# Mutating an antibody Fv against an ASCH domain-containing protein

The target is an ASCH domain-containing protein from Gammaproteobacteria.

Target sequence: MEKYILLSIRPHYVREIISGDKVFEFRKKFPNLNDLNISSKIFIYCSKPVMAIIGSFIVKHHYHSDFTSLMHEISATEEYSNRMSKYLIDKSSCHALEISELVIYKNKITLKELRDEFNGFSPGQSYRYLDPSIIKKIKNINSGVI

Starting Fv, numbered sequentially along each chain: VH: QVQLVQSGAEVKKPGSSVKVSCKASGYDIVQGGIHWVRQAPGQGLEWIGYIFRYLGLLEYNQKFKDKATITADESTNTAYMELSSLRSEDTAVYYCARYAYRVDYWGQGTLVTVSS VL: DIQMTQSPSTLSASVGDRVTITCSASSSVYNIHWYQQKPGKAPKLLIYTTSNLASGVPARFSGSGSGTEFTLTISSLQPDDFATYYCHQRISSPQTFGQGTKVEVK

A model of the two together, with the target as the first chain:
Amino acid sequence: MEKYILLSIRPHYVREIISGDKVFEFRKKFPNLNDLNISSKIFIYCSKPVMAIIGSFIVKHHYHSDFTSLMHEISATEEYSNRMSKYLIDKSSCHALEISELVIYKNKITLKELRDEFNGFSPGQSYRYLDPSIIKKIKNINSGVI
Amino acid sequence: QVQLVQSGAEVKKPGSSVKVSCKASGYDIVQGGIHWVRQAPGQGLEWIGYIFRYLGLLEYNQKFKDKATITADESTNTAYMELSSLRSEDTAVYYCARYAYRVDYWGQGTLVTVSS
Amino acid sequence: DIQMTQSPSTLSASVGDRVTITCSASSSVYNIHWYQQKPGKAPKLLIYTTSNLASGVPARFSGSGSGTEFTLTISSLQPDDFATYYCHQRISSPQTFGQGTKVEVK
């Protein structure tokens, strides 16, 4: 059974993804998407104050290396590399997820709805795997295009 | 097609207020960020603030925090910017804009003239 | 606030000329955007995220730069390119624009 990932992203960064200002999502820890059991389709949990599953994107390329190699592989500018170094303090293992095929739902799936239907639901700190029952709920919701 | 259509020009006296509207077609106004930008005659562009209700975001340039009030009405698919305590230096063209991937959508602009 | 300073303020050029406009930020920015504006019209996005052409923008436009120094280049000026150009940073609050560069017929 293919596993799906829910990725927690702050509203300001979601805005940047929607506007096209942000094309990479960076993580210190992330599963290896080359695993045949893990989907490249990533669901987005937009954190406080939205607190809802709002859409998905496809990872076009998953980069996983040390910080210096990563910035080279994504053709980052020297200045961008300097700013990202502050976030990625442990530079031995860094992830960059190239965002493609963004979908933003018209109707959000709120944390309250998720907890009401799935006892003990939590979005995780950075990411989590989604149970098949949650995937079924997401698939039953029609999405709007922004 | 996404389109932003603004209300017509206004002539106002100092001390009064004005409410500029920005009606969207082709998308739901609350599901995209709406930015407000002004341009005084012969001058450059100045960002006022934005609302993105889907993401729970509302932010003002500190310069305009006590001058402008930005809202959105989902039922009419319209965003608004109200300017209070108008002064002659508030005379400008006011634009609404939505930033989208690889393209922006801008309203046609609303001239607000403040004179006694 | 991040101040964006453009150079030159006004540029006289002929059709076919290579035009270069610079934008200097008072502190480092991740990316900037370039806009074109004609009299009586709203600004039009030309370049997003420093170097990427916006939808429908001709290939004669290009952008480059990093840190505090950015450049818009028009490789061979066309009649439609006489306009005012603005650089813009829209990540750091407040968003700020350069003061503009008017490109006018020589």

All structures and binding effects here are model predictions, and experiments might show something different.

## Design 1

What do light-chain N31->Q and I91->L do to the starting design?

Result: The pair is predicted to boost binding and becomes the baseline. Light-chain N31 has no lasting contact, whereas glutamine, longer by a methylene, hydrogen-bonds to the side chain and backbone of target D21. Leucine at 91 rests against target E16 and D21 just as isoleucine does, so glutamine's reach is the likelier source of the gain.

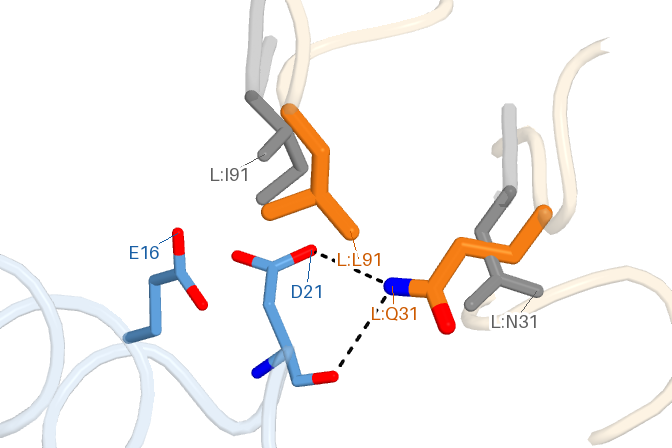
Light-chain I91->L and N31->Q near target E16 and D21, with old side chains gray, new ones orange and target residues blue. Only one of the repeated predictions is pictured each time, with dashes for its possible hydrogen bonds; the text goes by what most predictions agree on, which may be fewer bonds.

## Design 2

What happens with heavy-chain Y54->R and light-chain Q31->N?

Result: The predicted effect is strongly negative, and the baseline stays. Heavy-chain Y54 lies against target I54, I104, Y105 and K108. Arginine still hydrogen-bonds to the target backbone at Y105 and adds K106, but loses the I104 contact and the bonds to I54 and K108. Its charge may sit poorly near these lysines. Meanwhile, the shorter light-chain asparagine gives up the hydrogen bonds to target D21.

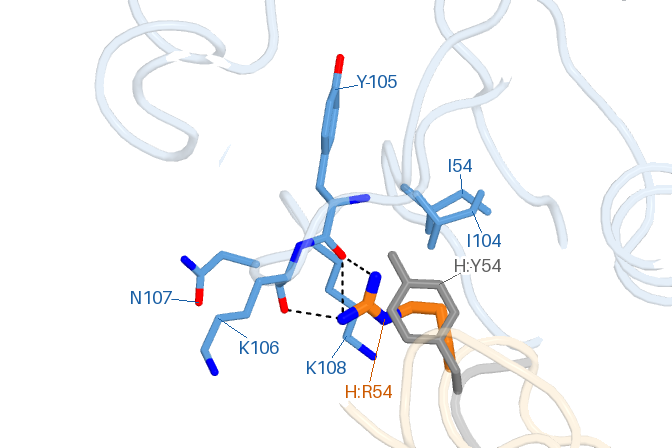
Heavy-chain Y54->R with target I54 and I104 through K108.

## Design 3

How does heavy-chain L55->F fare alongside light-chain L91->I?

Result: This design is expected to hurt binding badly and is dropped. Heavy-chain L55 contacts target V14 and R15, and phenylalanine extends to P11, I18 and V50. However, heavy-chain Y50 loses target R15 and heavy-chain L57 loses target P11, suggesting that the ring displaces its neighbors. Light-chain position 91 also lets go of target E16 and D21.

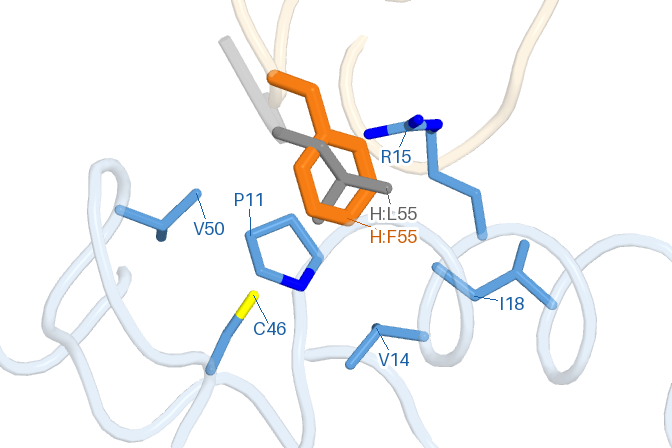
Heavy-chain L55->F among target P11, V14, R15, I18, C46 and V50.

## Design 4

Do heavy-chain Y50->F and light-chain Y30->H change binding?

Result: Predicted binding is about the same, so the baseline stands. Without the hydroxyl, heavy-chain F50 cannot hydrogen-bond to target R15 but still leans on it. The smaller light-chain H30 keeps target Y80 and loses E79 and R83. These contacts may matter little, or a new bond from heavy-chain Q31 to the target Y105 backbone may compensate.

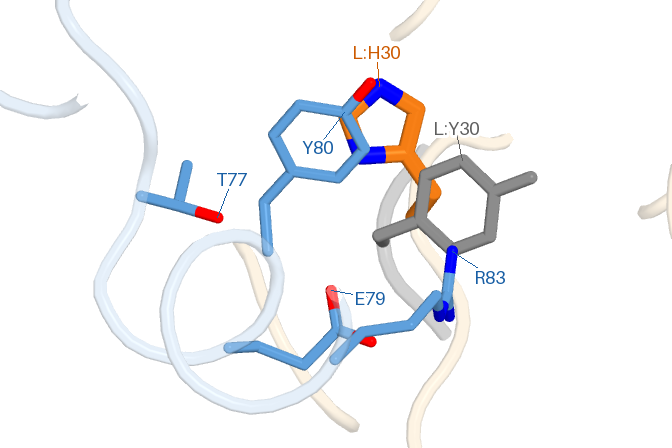
Light-chain Y30->H beside target T77, E79, Y80 and R83.

## Design 5

What comes of heavy-chain G56->L and Y101->P with light-chain Q95->M?

Result: Together they are expected to help, and all three join the baseline. Heavy-chain G56 has no side chain to offer, while leucine meets the nonpolar target P49 and V50. Proline settles against target S19 and G20, which the tyrosine only grazes. Light-chain position 95 goes from no stable contact to brushing target R15. The added heavy-chain packing plausibly explains the gain, though no mutation is tested alone.

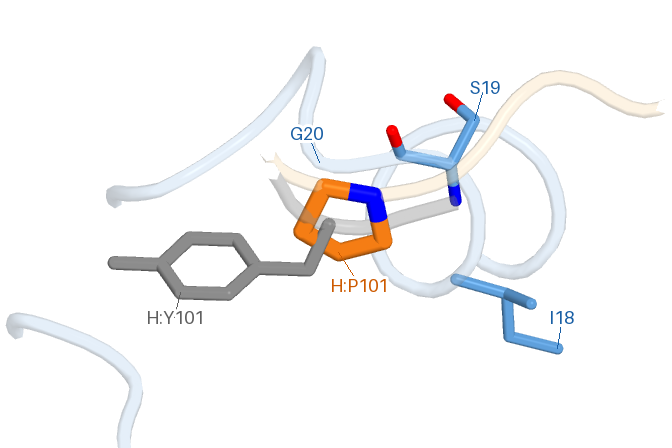
Heavy-chain Y101->P next to target I18, S19 and G20.

## Design 6

How does the baseline respond to heavy-chain Q31->R and A100->L plus light-chain R90->K?

Result: The set is predicted to diminish binding sharply and is not kept. Light-chain R90 forms a salt bridge with target D21. Lysine has the same charge but hardly reaches that aspartate, so arginine's length and broad guanidinium group may matter. At heavy-chain 31, the hydrogen bond shifts along the target backbone from Y105 to K106, while position 100 only skims target S19 either way.

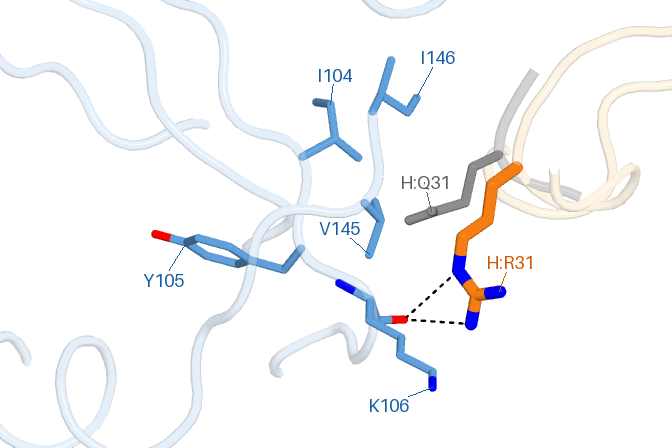
Heavy-chain Q31->R with target I104, Y105, K106, V145 and I146.

## Design 7

What is the effect of heavy-chain R53->G and L56->A with light-chain L91->Y?

Result: The predicted effect is negative, leaving the baseline in place. Alanine is too short to keep leucine's close fit against target P49 and V50. The bulkier light-chain Y91 leaves target E16 and D21 for R83. Heavy-chain position 53 stays in marginal contact with target K108, although glycine could loosen the loop.

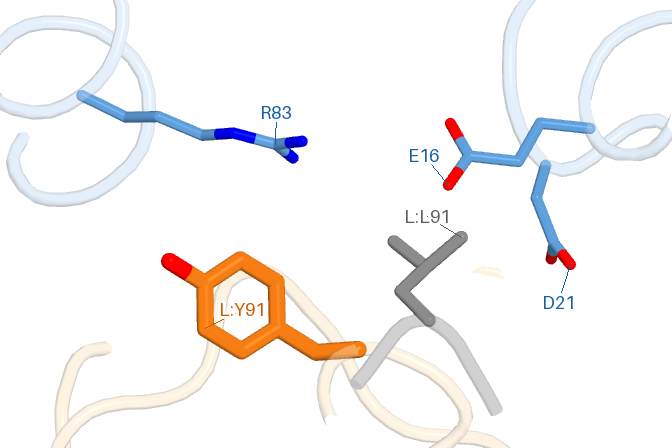
Light-chain L91->Y near target E16, D21 and R83.

## Design 8

Where do heavy-chain Q31->L and Y99->N lead?

Result: They are expected to hurt and are set aside. Leucine stays against target I146 but has no amide to bond with the Y105 backbone. Position 99 has only faint contacts before and after, yet nearby heavy-chain P101 comes away from target S19 and G20, so the tyrosine may support that loop. A new hydrogen bond from light-chain Y30 to target R83 apparently cannot compensate.

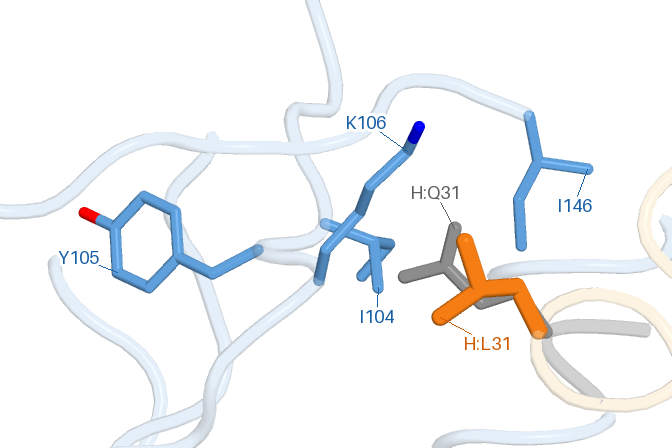
Heavy-chain Q31->L beside target I104, Y105, K106 and I146.

## Design 9

What if heavy-chain L55->F is paired with light-chain S28->D?

Result: This pairing is predicted to diminish binding, and the baseline holds. Phenylalanine keeps target V14 and trades R15 for I18, C46, V50, I54 and I104, a reminder that wider hydrophobic contact guarantees nothing. Light-chain S28 hydrogen-bonds to target E79, whereas aspartate makes no lasting contact, perhaps because the like charges repel.

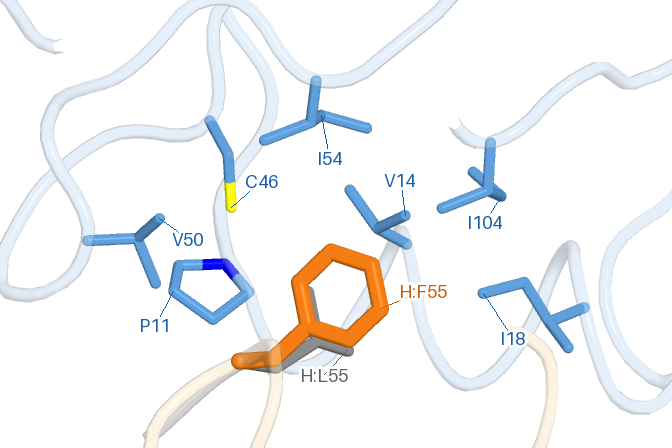
Heavy-chain L55->F amid target P11, V14, I18, C46, V50, I54 and I104.

## Design 10

How do heavy-chain L57->N and light-chain Q31->Y and R90->K affect binding?

Result: A large negative effect is predicted, so none carries forward. Polar asparagine gives up leucine's fit against target P11, H12 and R15. Light-chain Y31 gains a hydrogen bond to target E16 but merely rests on D21. That aspartate also loses its salt bridge to light-chain position 90 and its hydrogen bond to light-chain H33, and the breakup of this polar network probably contributes.

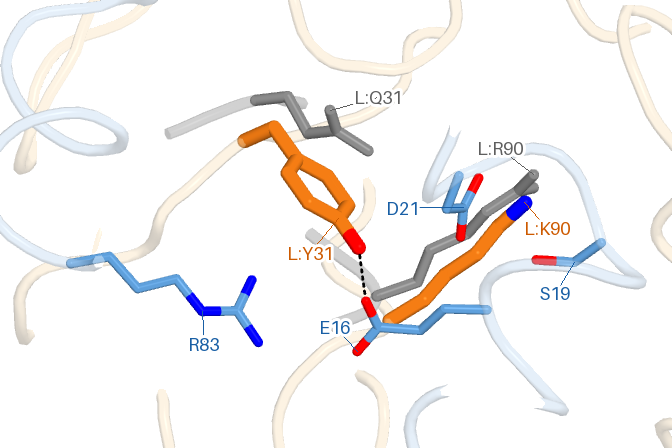
Light-chain R90->K and Q31->Y with target E16, S19, D21 and R83.

## Design 11

What follows from heavy-chain F52->N and light-chain Y30->A?

Result: Little change is predicted, and the baseline is retained. Asparagine loses the ring's contacts with target R15 and I18, while alanine keeps target R83 but not Y80. Target R15 also exchanges its hydrogen bond with heavy-chain Y50 for a salt bridge with heavy-chain E59. This, and new contact between heavy-chain Q31 and target I104, may offset the missing rings.

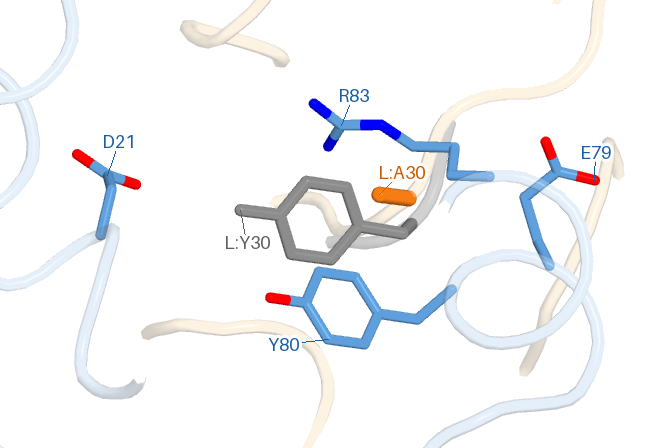
Light-chain Y30->A near target D21, E79, Y80 and R83.

## Design 12

How do heavy-chain Q31->P, F52->W and A100->G fare together?

Result: The combination is expected to hurt and is discarded. Proline loses glutamine's hydrogen bond to the target Y105 backbone and its contact with I146. Tryptophan meets the same target residues as phenylalanine, R15 and I18. Glycine loses a faint touch on target S19, and heavy-chain P101 slips off target G20, possibly because the loop is more flexible.

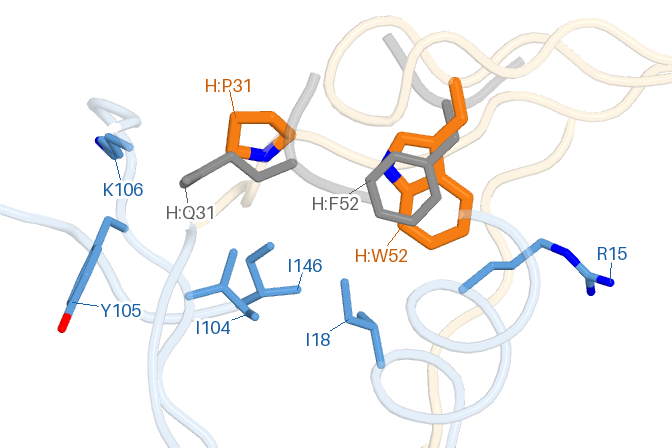
Heavy-chain F52->W and Q31->P with target R15, I18, I104 through K106 and I146.

## Design 13

What does heavy-chain F52->W do when combined with heavy-chain Y54->I?

Result: Binding is predicted to diminish, so the baseline remains. Isoleucine keeps the interactions with target K108 but lacks tyrosine's reach and hydroxyl, losing the bonds to the target backbone at I54 and Y105. Tryptophan adds target V14 and I104, yet may crowd target R15, which loses its hydrogen bond to heavy-chain Y50 and its contact with heavy-chain L55.

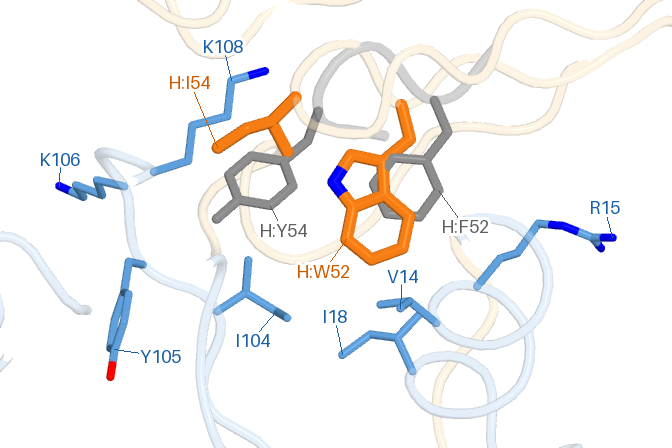
Heavy-chain Y54->I and F52->W among target V14, R15, I18, I104, Y105 and K108.

## Design 14

What is the outcome of heavy-chain Q31->I and L55->V with light-chain R90->N?

Result: These mutations are expected to hurt severely and are left behind. Short, neutral asparagine cannot keep the salt bridge to target D21, and light-chain L91 loses target E16 and D21, echoing the designs with lysine at 90. Isoleucine retains target I146 without the Y105 hydrogen bond. Valine keeps target V14 but swaps R15 for P11 and C46.

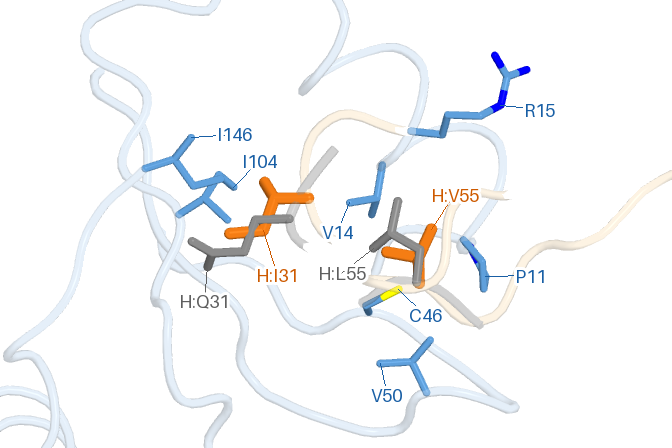
Heavy-chain L55->V and Q31->I near target P11, V14, R15, C46, I104 and I146.

## Design 15

How does binding respond to heavy-chain Q31->L and Y54->Q plus light-chain Y30->E?

Result: The predicted effect is roughly neutral, and the baseline is unchanged. Of the tyrosine's contacts, heavy-chain Q54 keeps only the bond to the target Y105 backbone. Heavy-chain position 31 loses its hydrogen bond and moves from target I146 to lie along I104, Y105 and K106. Light-chain E30 keeps target Y80 and forms a salt bridge with R83. The new packing and charge pairing may balance the losses.

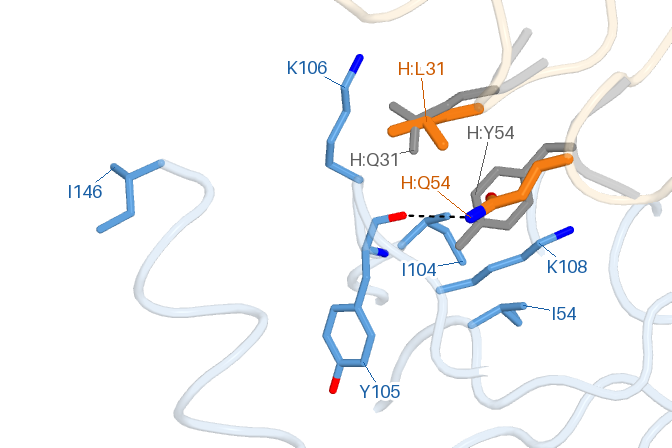
Heavy-chain Y54->Q and Q31->L beside target I54, I104 through K106, K108 and I146.

## Design 16

What do heavy-chain Y50->I, L57->A and E59->K bring?

Result: Their predicted effect is negative, and they are not adopted. Isoleucine loses tyrosine's hydrogen bond to target R15 and scarcely meets it. Alanine falls short of target P11, H12 and R15, all of which leucine touches, and lysine loses glutamate's hydrogen bond to target H12. Each loosens contact with the same target helix, so the cost may be shared.

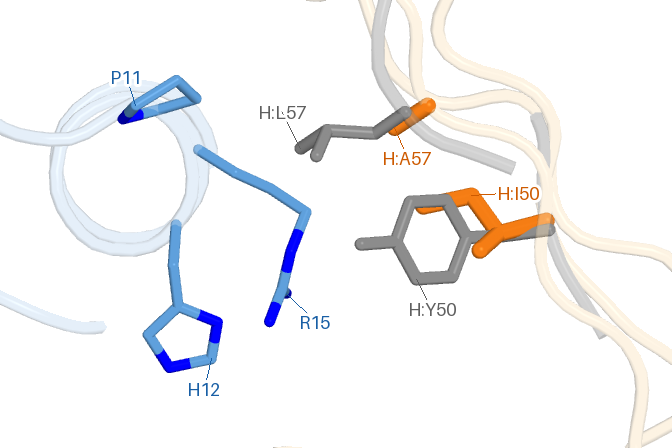
Heavy-chain L57->A and Y50->I with target P11, H12 and R15.

## Design 17

What happens with heavy-chain F52->W, Y54->N and A100->M?

Result: They are predicted to diminish binding greatly, and the baseline stays. Small asparagine loses tyrosine's hydrogen bonds and packing, only brushing target V50 and K108. Tryptophan and methionine largely repeat the old contacts, which points to position 54 as a likely cause. Light-chain Q31 also loses its bond to the target D21 side chain.

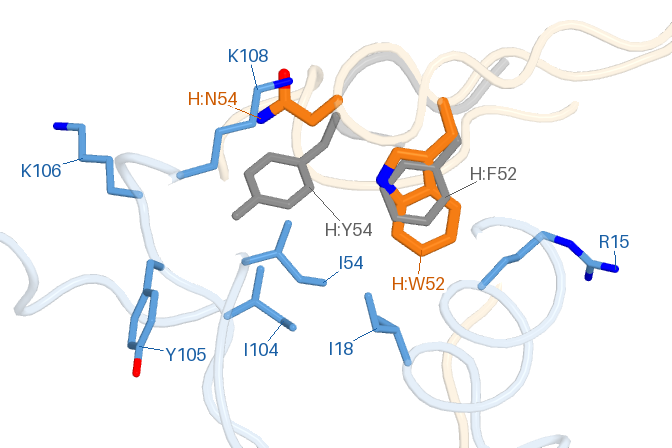
Heavy-chain Y54->N and F52->W near target R15, I18, I54, I104, Y105 and K108.

## The final design

Design 5 has the best predicted binding, with a confidently modelled interface. It differs from the start by heavy-chain G56->L and Y101->P and light-chain N31->Q, I91->L and Q95->M.

Final sequence: VH: QVQLVQSGAEVKKPGSSVKVSCKASGYDIVQGGIHWVRQAPGQGLEWIGYIFRYLLLLEYNQKFKDKATITADESTNTAYMELSSLRSEDTAVYYCARYAPRVDYWGQGTLVTVSS VL: DIQMTQSPSTLSASVGDRVTITCSASSSVYQIHWYQQKPGKAPKLLIYTTSNLASGVPARFSGSGSGTEFTLTISSLQPDDFATYYCHQRLSSPMTFGQGTKVEVK

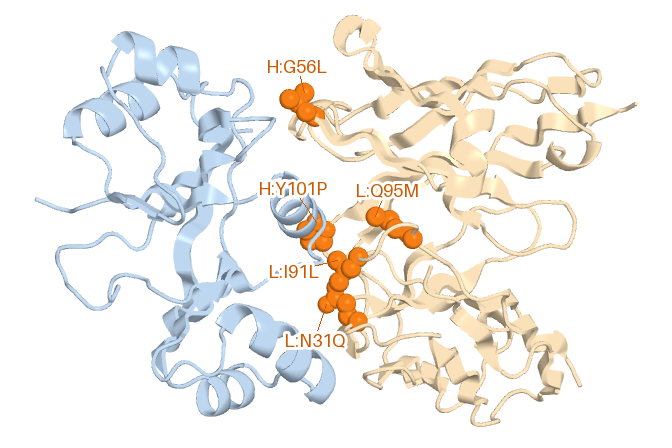
The whole final complex, with the target pale blue, the binder pale orange and side chains that differ from the start as orange spheres.

## What this target wants from a binder

Because the mutations come in groups, preferences at single positions are inferences. Around target D21, the predictions favor polar partners with enough reach: light-chain R90 for the salt bridge, Q31 and H33 for hydrogen bonds, and L91 packed alongside.

On the heavy chain, they favor leucines at 55, 56 and 57 against the target's P11 to R15 stretch and its P49 and V50, with a compact P101 against target S19 and G20. Heavy-chain Y54 combines a packing ring with hydrogen bonds to the target backbone, and heavy-chain Q31 bonds to that backbone nearby. Light-chain position 30 looks permissive, as histidine, alanine and glutamate all appear in designs with little predicted change.

The predictions argue against replacing light-chain R90, even with lysine, and against an acid at light-chain 28 near target E79. On the heavy chain, they disfavor designs with phenylalanine or valine at 55, tryptophan at 52, or smaller side chains at 56 and 57. Heavy-chain Y54 is best kept: arginine, isoleucine and asparagine all accompany weaker predicted binding, and glutamine breaks even in a design that gains contacts elsewhere.